# A nanobody against a DUF3717 domain

The surface this nanobody covers on its target, a DUF3717 domain-containing protein, is mostly helical. One stretch displays alanine, tyrosine, leucine, isoleucine and methionine, a largely hydrophobic face. Beside it lie a more polar helix, bearing an arginine, and a loop.

Target sequence: MNAITLPQIEAAINYWRNVSPSTGDESRLCPEAAALATPYALMIMSHRRELPMADIGDKARDALARWRAAGGE

Starting nanobody: QVQLVESGGGLVQAGGSLRLSCAASGYLPGVAMMGWYRQAPGKERELVAGIFIKTGSTYYADSVKGRFTISRDNAKNTVYLQMNSLKPEDTAVYYCAAAKFRRIIELYWGQGTQVTVSS

Computed backbone of the complex, before any changes:
Amino acid sequence: MNAITLPQIEAAINYWRNVSPSTGDESRLCPEAAALATPYALMIMSHRRELPMADIGDKARDALARWRAAGGE
Amino acid sequence: QVQLVESGGGLVQAGGSLRLSCAASGYLPGVAMMGWYRQAPGKERELVAGIFIKTGSTYYADSVKGRFTISRDNAKNTVYLQMNSLKPEDTAVYYCAAAKFRRIIELYWGQGTQVTVSS
């Protein structure tokens, strides 16, 4: 695996918002969802549907790995 | 809501420099990234440079690497684009943008500032 797709990062963010069901519509994202917001913003701003895992910070990579371990695709 | 005001555009000779400024105001919590797009006539808007608010890390399109530098003044909520070694191909309207994450990414746009590079 060498890249994350836009649907995958959206699914991961949704997973983490459900695990920590605070509102998420303010600055109260859980740490994992907050970490994923950065690569997600880059993908949206750059019109990219994929982003190399090498361009993703350690906290975001950990959040993705734990989402996948929980059954995420 | 986020408001963005650009300044610093103009006419410059090839090889010259310009510095663009983007002052951000409004409710800024949740802004994850700010950046500069450009749009030449008949072309799609492209991201040329970005800065991640939390870390200060930067992004550059290949076409501007080594010539453009994005920076941020934390105290003034202002993002700058230093454009050096300008080429006629850099001629475009430059837009400041902010990506704010709440439930989804919301994009906010400035009005744009014209940059014209003459040969």
């Amino acid at each position: 695996m060498n890249a994350i797709t836009l649907p995958q990062i959206e699914a991961a963010i949704n997973y983490w918002r459900n695990v920590s069901p605070s509102t998420g519509d303010e600055s109260r994202l859980c740490p994992e969802a907050a970490a994923l917001a950065t690569p997600y913003a880059l993908m949206i701003m750059s019109h990219r549907r994929e982003l190399p895992m090498a361009d993703i910070g350690d906290k975001a990579r950990d959040a993705l790995a734990r989402w996948r371990a929980a059954g995420g695709e | 809501q986020v408001q963005l005001v650009e300044s610093g555009g103009g006419l410059v000779q090839a090889g010259g420099s310009l510095r663009l400024s983007c002052a951000a105001s409004g409710y800024l919590p949740g802004v994850a990234m700010m950046g500069w797009y450009r749009q030449a006539p008949g072309k799609e808007r492209e991201l040329v440079a970005g800065i991640f608010i939390k870390t200060g890390s930067t992004y550059y399109a290949d076409s501007v690497k080594g010539r453009f530098t994005i920076s941020r003044d934390n105290a003034k909520n202002t993002v700058y684009l230093q454009m050096n070694s300008l080429k006629p191909e850099d001629t475009a309207v430059y837009y400041c943008a902010a990506a704010k994450f709440r439930r989804i990414i919301e994009l906010y746009w400035g009005q744009g500032t014209q940059v014209t590079v003459s040969s």

Residues are numbered sequentially along each chain, without an antibody numbering scheme. All structures and binding effects here are computed predictions, not experimental measurements.

At the start, the binder's Met33, Tyr37, Leu47 and Ala99 gather around target Met45. From CDR2, Phe52 and Tyr59 meet target Leu42, while CDR3 runs from target Arg17 across to Tyr40 and Ile44. Each candidate mutates the working design, the best so far, and is compared with it.

1. Gly35→Leu + Arg102→Pro gives a predicted loss. In the working design, CDR1's Gly35 grazes target Met45, and the backbone of CDR3's Arg102 hydrogen-bonds to target Arg17. The candidate cannot be placed reliably. Leucine may crowd the methionine, or proline may constrain the loop, and both mutations are dropped.

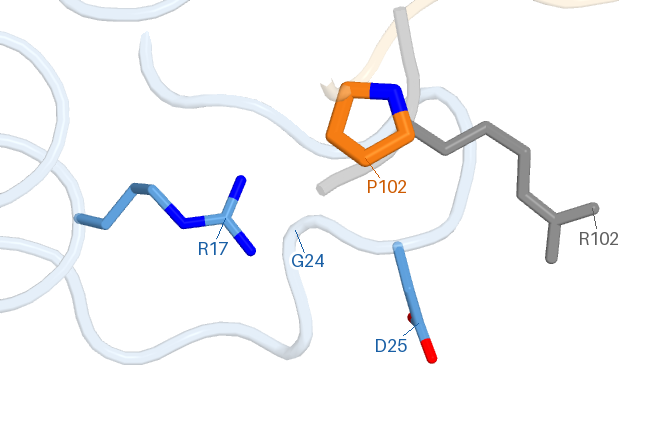
Arg102→Pro laid onto the earlier pose near target Arg17, Gly24 and Asp25, with the old side chain gray, the new one orange and target residues blue. In every panel, a dashed line is a polar contact in that particular model; the text follows the consensus of the predictions, so the two can differ.

2. Arg103→Asn leaves predicted binding about the same. This CDR3 arginine sits near target Arg17, so a neutral replacement should relieve some repulsion. No benefit shows, however, and the pose is too uncertain to explain why. Arg103 stays.

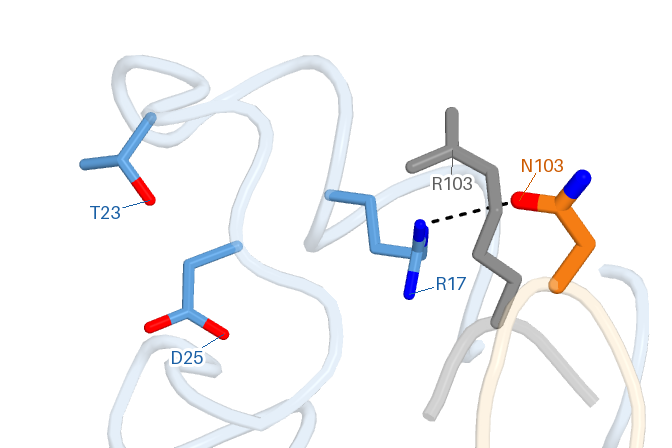
Arg103→Asn with target Arg17, Thr23 and Asp25.

3. With Phe52→Trp + Leu107→Tyr, the nanobody is less likely to bind, by the model. Phe52 rests against target Thr38 and Leu42, and CDR3's Leu107 against target Ile44. Either larger ring might fit poorly, but without a dependable pose that remains a guess. Neither is kept.

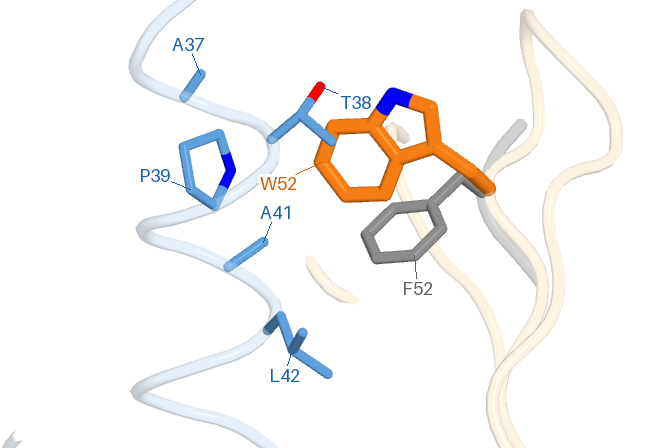
Phe52→Trp laid onto the earlier pose beside target Ala37, Thr38, Ala41 and Leu42.

4. Gly30→Leu + Ala32→Leu brings a large predicted gain. In CDR1, Gly30 had no lasting contact and Ala32 only brushed target Ala41. Now Leu30 lies against the target loop at Ser27 and Leu29, and Leu32 covers target Ala37. The leucines plausibly bury surface that the smaller residues left open.

Elsewhere, binder Ile105 gains a backbone hydrogen bond to target Tyr40, and Arg103 moves clear of target Arg17. Phe52 lets go of target Leu42, and Phe101 of target Ala37. This becomes the working design.

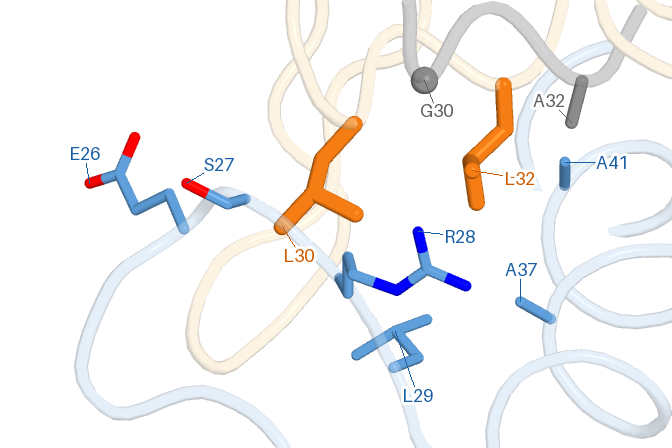
Gly30→Leu + Ala32→Leu with target Ser27, Leu29, Ala37 and Ala41.

5. The modelled interaction gets much weaker with Phe52→His + Phe101→Gly. Phe52 touches target Thr38, while CDR3's Phe101 nestles among target Ile13, Arg17, Leu29 and Tyr40. Glycine would leave that niche empty, though the more polar histidine may also contribute. The candidate has no clear pose and is set aside.

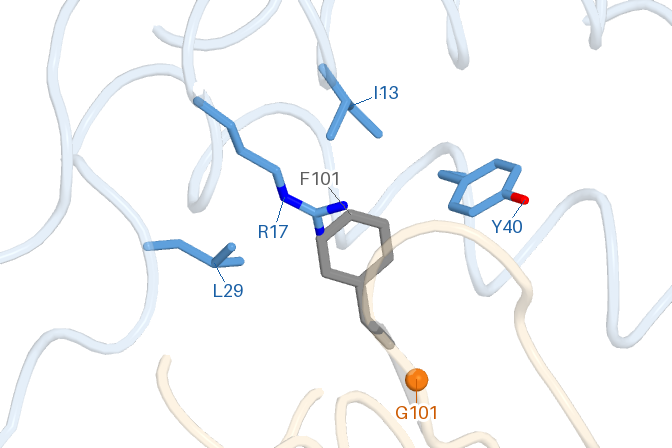
Phe101→Gly with target Ile13, Arg17, Leu29 and Tyr40.

6. Tyr27→Leu + Leu107→Arg produces a large predicted loss. CDR1's Tyr27 had only skimmed target Ser27, and its replacement makes no regular contact. Arg107 keeps the leucine's contact with target Ile44, reaches Met45 and hydrogen-bonds to His47. Those added contacts do not explain the result. A charge beside hydrophobic residues may be costly, or the tyrosine may support CDR1's shape. Both mutations are discarded.

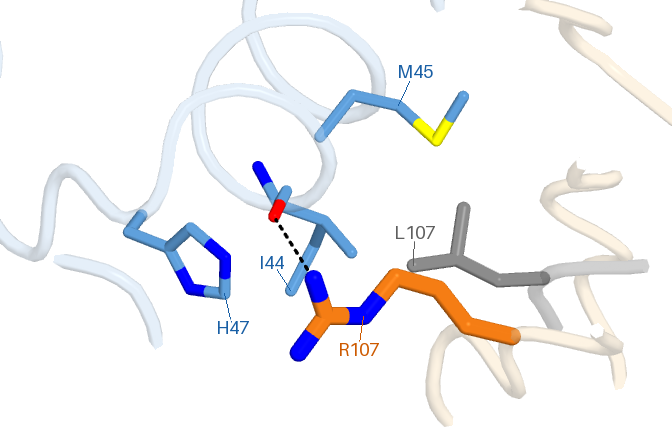
Leu107→Arg with target Ile44, Met45 and His47.

7. Leu30→Phe makes binding less likely, by the model. The ring still touches target Ser27 but trades Leu29 for Glu26, and binder Phe101 loses target Arg17. Exchanging a hydrophobic partner for an acidic one seems a poor bargain, so Leu30 stays.

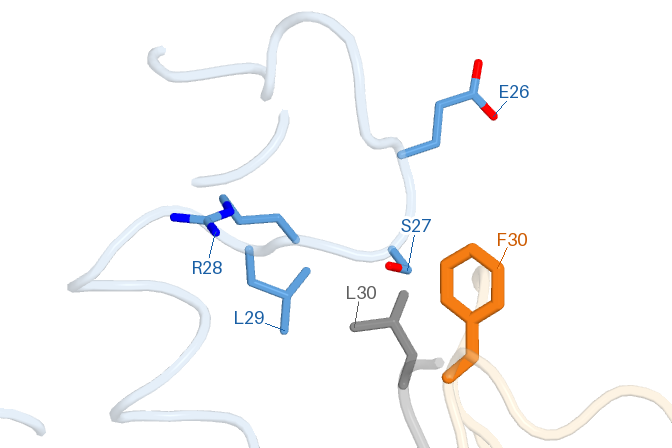
Leu30→Phe with target Glu26, Ser27, Arg28 and Leu29.

8. For Leu32→Ser, the result is a large predicted loss, and the model no longer settles on a pose. A small polar serine presumably cannot cover target Ala37 as leucine does. Because this mutation comes alone, it shows that Leu32 matters in its own right, and the leucine is retained.

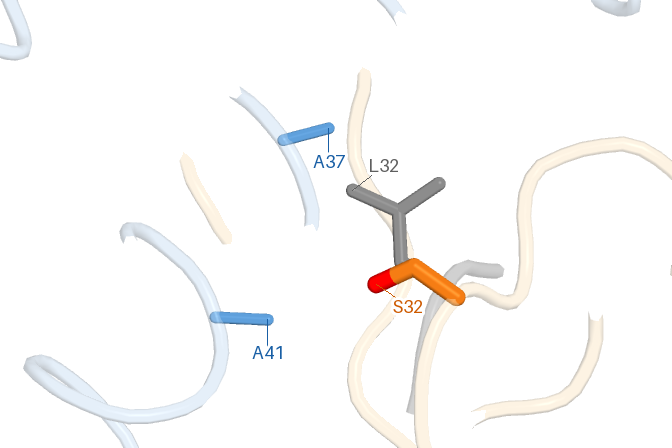
Leu32→Ser with target Ala37 and Ala41.

9. Leu30→Tyr + Leu32→Phe makes the modelled interaction much weaker. Aromatic rings replace the leucines that meet target Ser27, Leu29 and Ala37, and the resulting placement is unreliable. The rings may be too bulky or rigid for these spots, though their effects cannot be separated. The leucines remain.

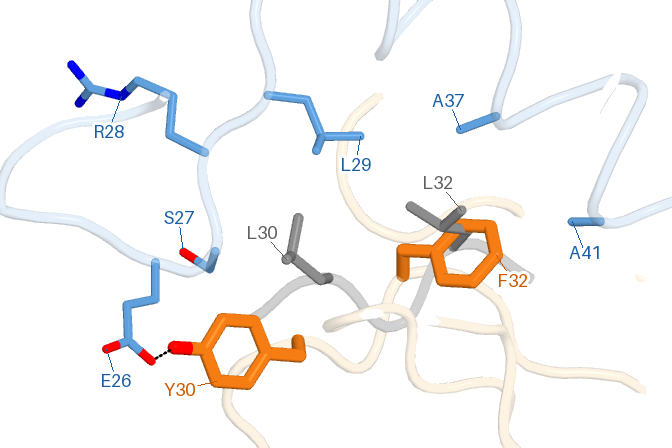
Leu30→Tyr + Leu32→Phe with target Glu26, Ser27, Leu29, Ala37 and Ala41.

10. Ser57→Gly + Arg102→Asn yields a predicted gain. Position 57, in CDR2, has no persistent target contact before or after. Position 102 loses its backbone hydrogen bond to target Arg17, while binder Arg103 gains one to target Asn14. Less positive charge near Arg17 might help, as might a more flexible CDR2, but neither mutation can take sole credit. Both enter the working design.

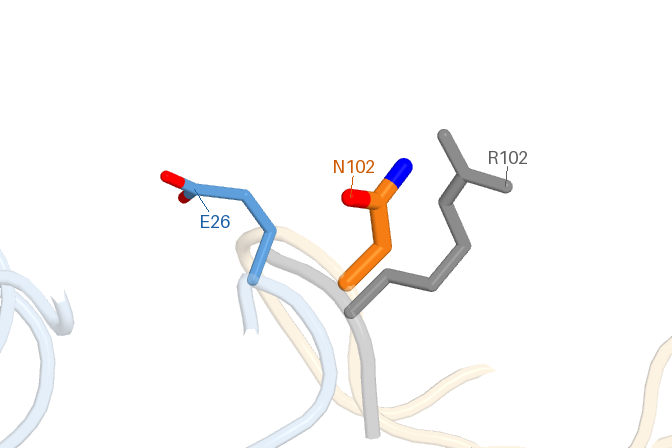
Arg102→Asn with target Glu26.

11. Leu30→Gly + Gly57→Ser, which restores two starting residues, is less likely to bind, by the model. Gly30 gives up target Ser27 and Leu29 and only grazes Glu26, while binder Pro29 also loses target Ser27. Position 57 still makes no regular contact. The loosened hold on the target loop is a plausible cause, although serine may share the blame. Neither reversal is kept.

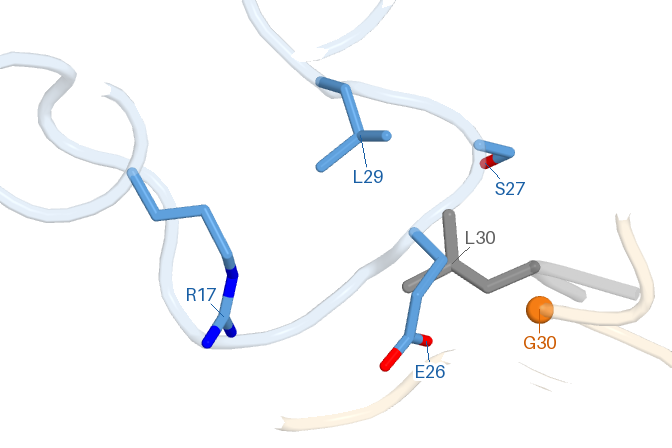
Leu30→Gly with target Arg17, Glu26, Ser27 and Leu29.

12. With Phe101→Leu, the modelled interaction gets stronger. Leucine keeps the contacts with target Arg17, Leu29 and Tyr40 and gives up Ile13. A smaller, branched side chain may settle into this niche more comfortably than a ring, even while touching less of it. Leu101 is carried forward.

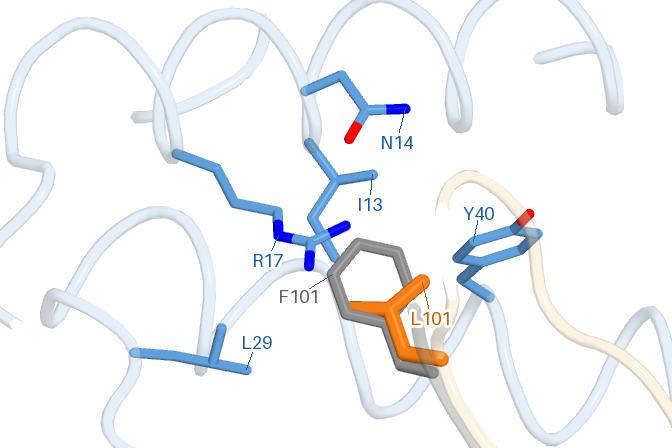
Phe101→Leu with target Ile13, Asn14, Arg17, Leu29 and Tyr40.

13. Ile105→Lys causes a large predicted loss. CDR3's isoleucine lies across target Tyr40, Ala41 and Ile44, with its backbone hydrogen-bonded to Tyr40. Lysine holds none of these contacts, probably because its charge is hard to bury there.

The rest of the interface shifts too. Binder Leu30 and Leu101 lose target Leu29, Leu32 moves from target Ala41 to Tyr40, and Phe52 picks up target Ala41 and Leu42. Ile105 stays.

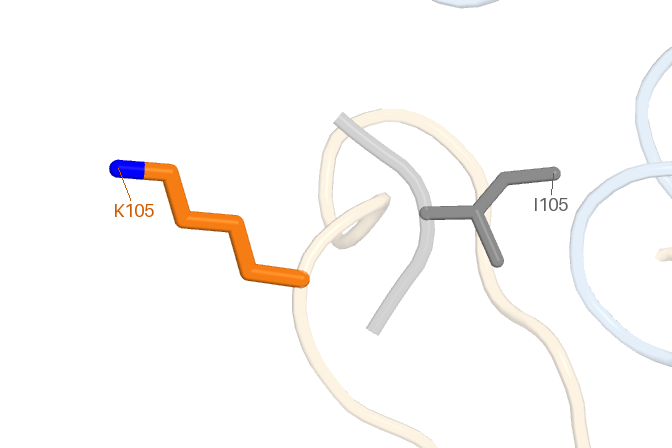
Ile105→Lys with the old binder laid onto the new pose, where no target residue is close enough to draw.

14. Pro29→Phe + Leu32→Asp leaves the nanobody far less likely to bind, by the model, and without a trustworthy pose. CDR1's Pro29 touches target Ser27, and Leu32 covers target Ala37 and Ala41. A carboxylate is a poor match for those methyl groups, in keeping with the serine result, though losing proline could also reshape the loop. Both are dropped.

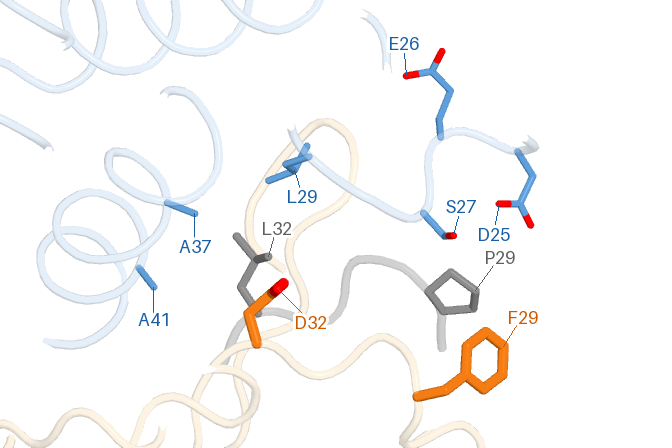
Pro29→Phe + Leu32→Asp with target Glu26, Ser27, Leu29, Ala37 and Ala41.

15. A large predicted loss follows Leu101→Ser + Arg103→Tyr. Serine offers little to fill the space among target Arg17, Leu29 and Tyr40, and tyrosine could disturb the backbone hydrogen bond from position 103 to target Asn14. The pose is too uncertain to confirm either idea, and the working design is unchanged.

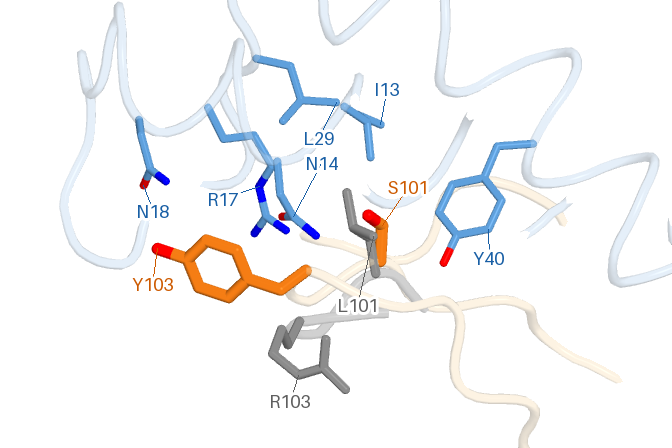
Leu101→Ser + Arg103→Tyr laid onto the earlier pose near target Asn14, Arg17, Leu29 and Tyr40.

16. Leu101→Tyr + Asn102→Asp weakens the modelled interaction. Tyr101 keeps the leucine's partners and adds target Ile13, much as phenylalanine did. In the working design Asn102 now has a backbone hydrogen bond to target Arg17, which Asp102 lacks despite its complementary charge. Binder Leu32 also loses target Ala41. The ring may again fit less well, but either mutation could be responsible, and neither is kept.

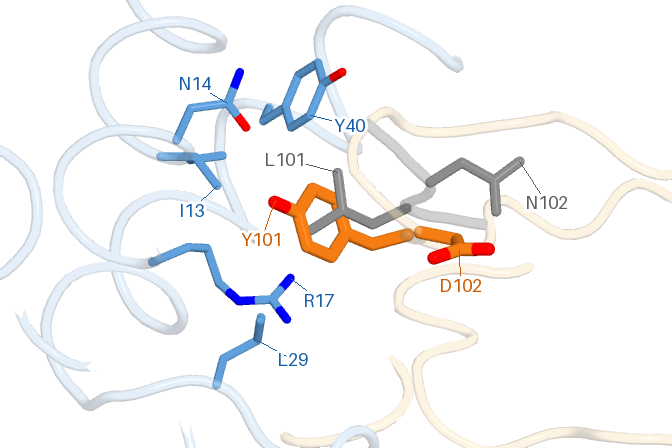
Leu101→Tyr + Asn102→Asp with target Ile13, Asn14, Arg17, Leu29 and Tyr40.

The best design overall is candidate 12, carrying Gly30→Leu + Ala32→Leu + Ser57→Gly + Phe101→Leu + Arg102→Asn. It represents a large predicted gain over the start, and its interface is modelled with confidence.

Final nanobody: QVQLVESGGGLVQAGGSLRLSCAASGYLPLVLMMGWYRQAPGKERELVAGIFIKTGGTYYADSVKGRFTISRDNAKNTVYLQMNSLKPEDTAVYYCAAAKLNRIIELYWGQGTQVTVSS

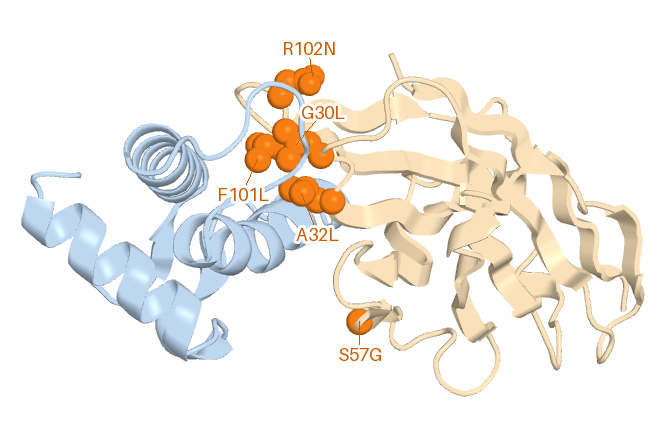
The final complex, with the target pale blue, the binder pale orange and side chains that differ from the start as orange spheres.

For this target, the predictions favor medium-sized, aliphatic side chains at the main contact points. Binder Leu32 covers target Ala37 and Ala41, and Ile105 spans target Tyr40, Ala41 and Ile44. Leu30 and Leu101 both reach target Leu29, with Leu101 also meeting Arg17 and Tyr40.

The binder's Met33, Tyr37, Leu47 and Ala99 still surround target Met45, although none was varied. Phe52, Tyr59 and Leu107 complete the cover over target Thr38, Leu42 and Ile44. Along the polar helix, binder Ile104 touches target Glu10, while Asn102 and Arg103 hydrogen-bond through their backbones to target Arg17 and Asn14, so loop shape may matter most there.

The predictions argue against serine at binder position 32, lysine at 105, and phenylalanine in place of leucine at 30 or 101. Paired mutations suggest, less firmly, avoiding very small residues at 30 and 101 and charges at 32 and 107. What they favor is a snug hydrophobic fit, which a bigger side chain or an extra contact does not guarantee.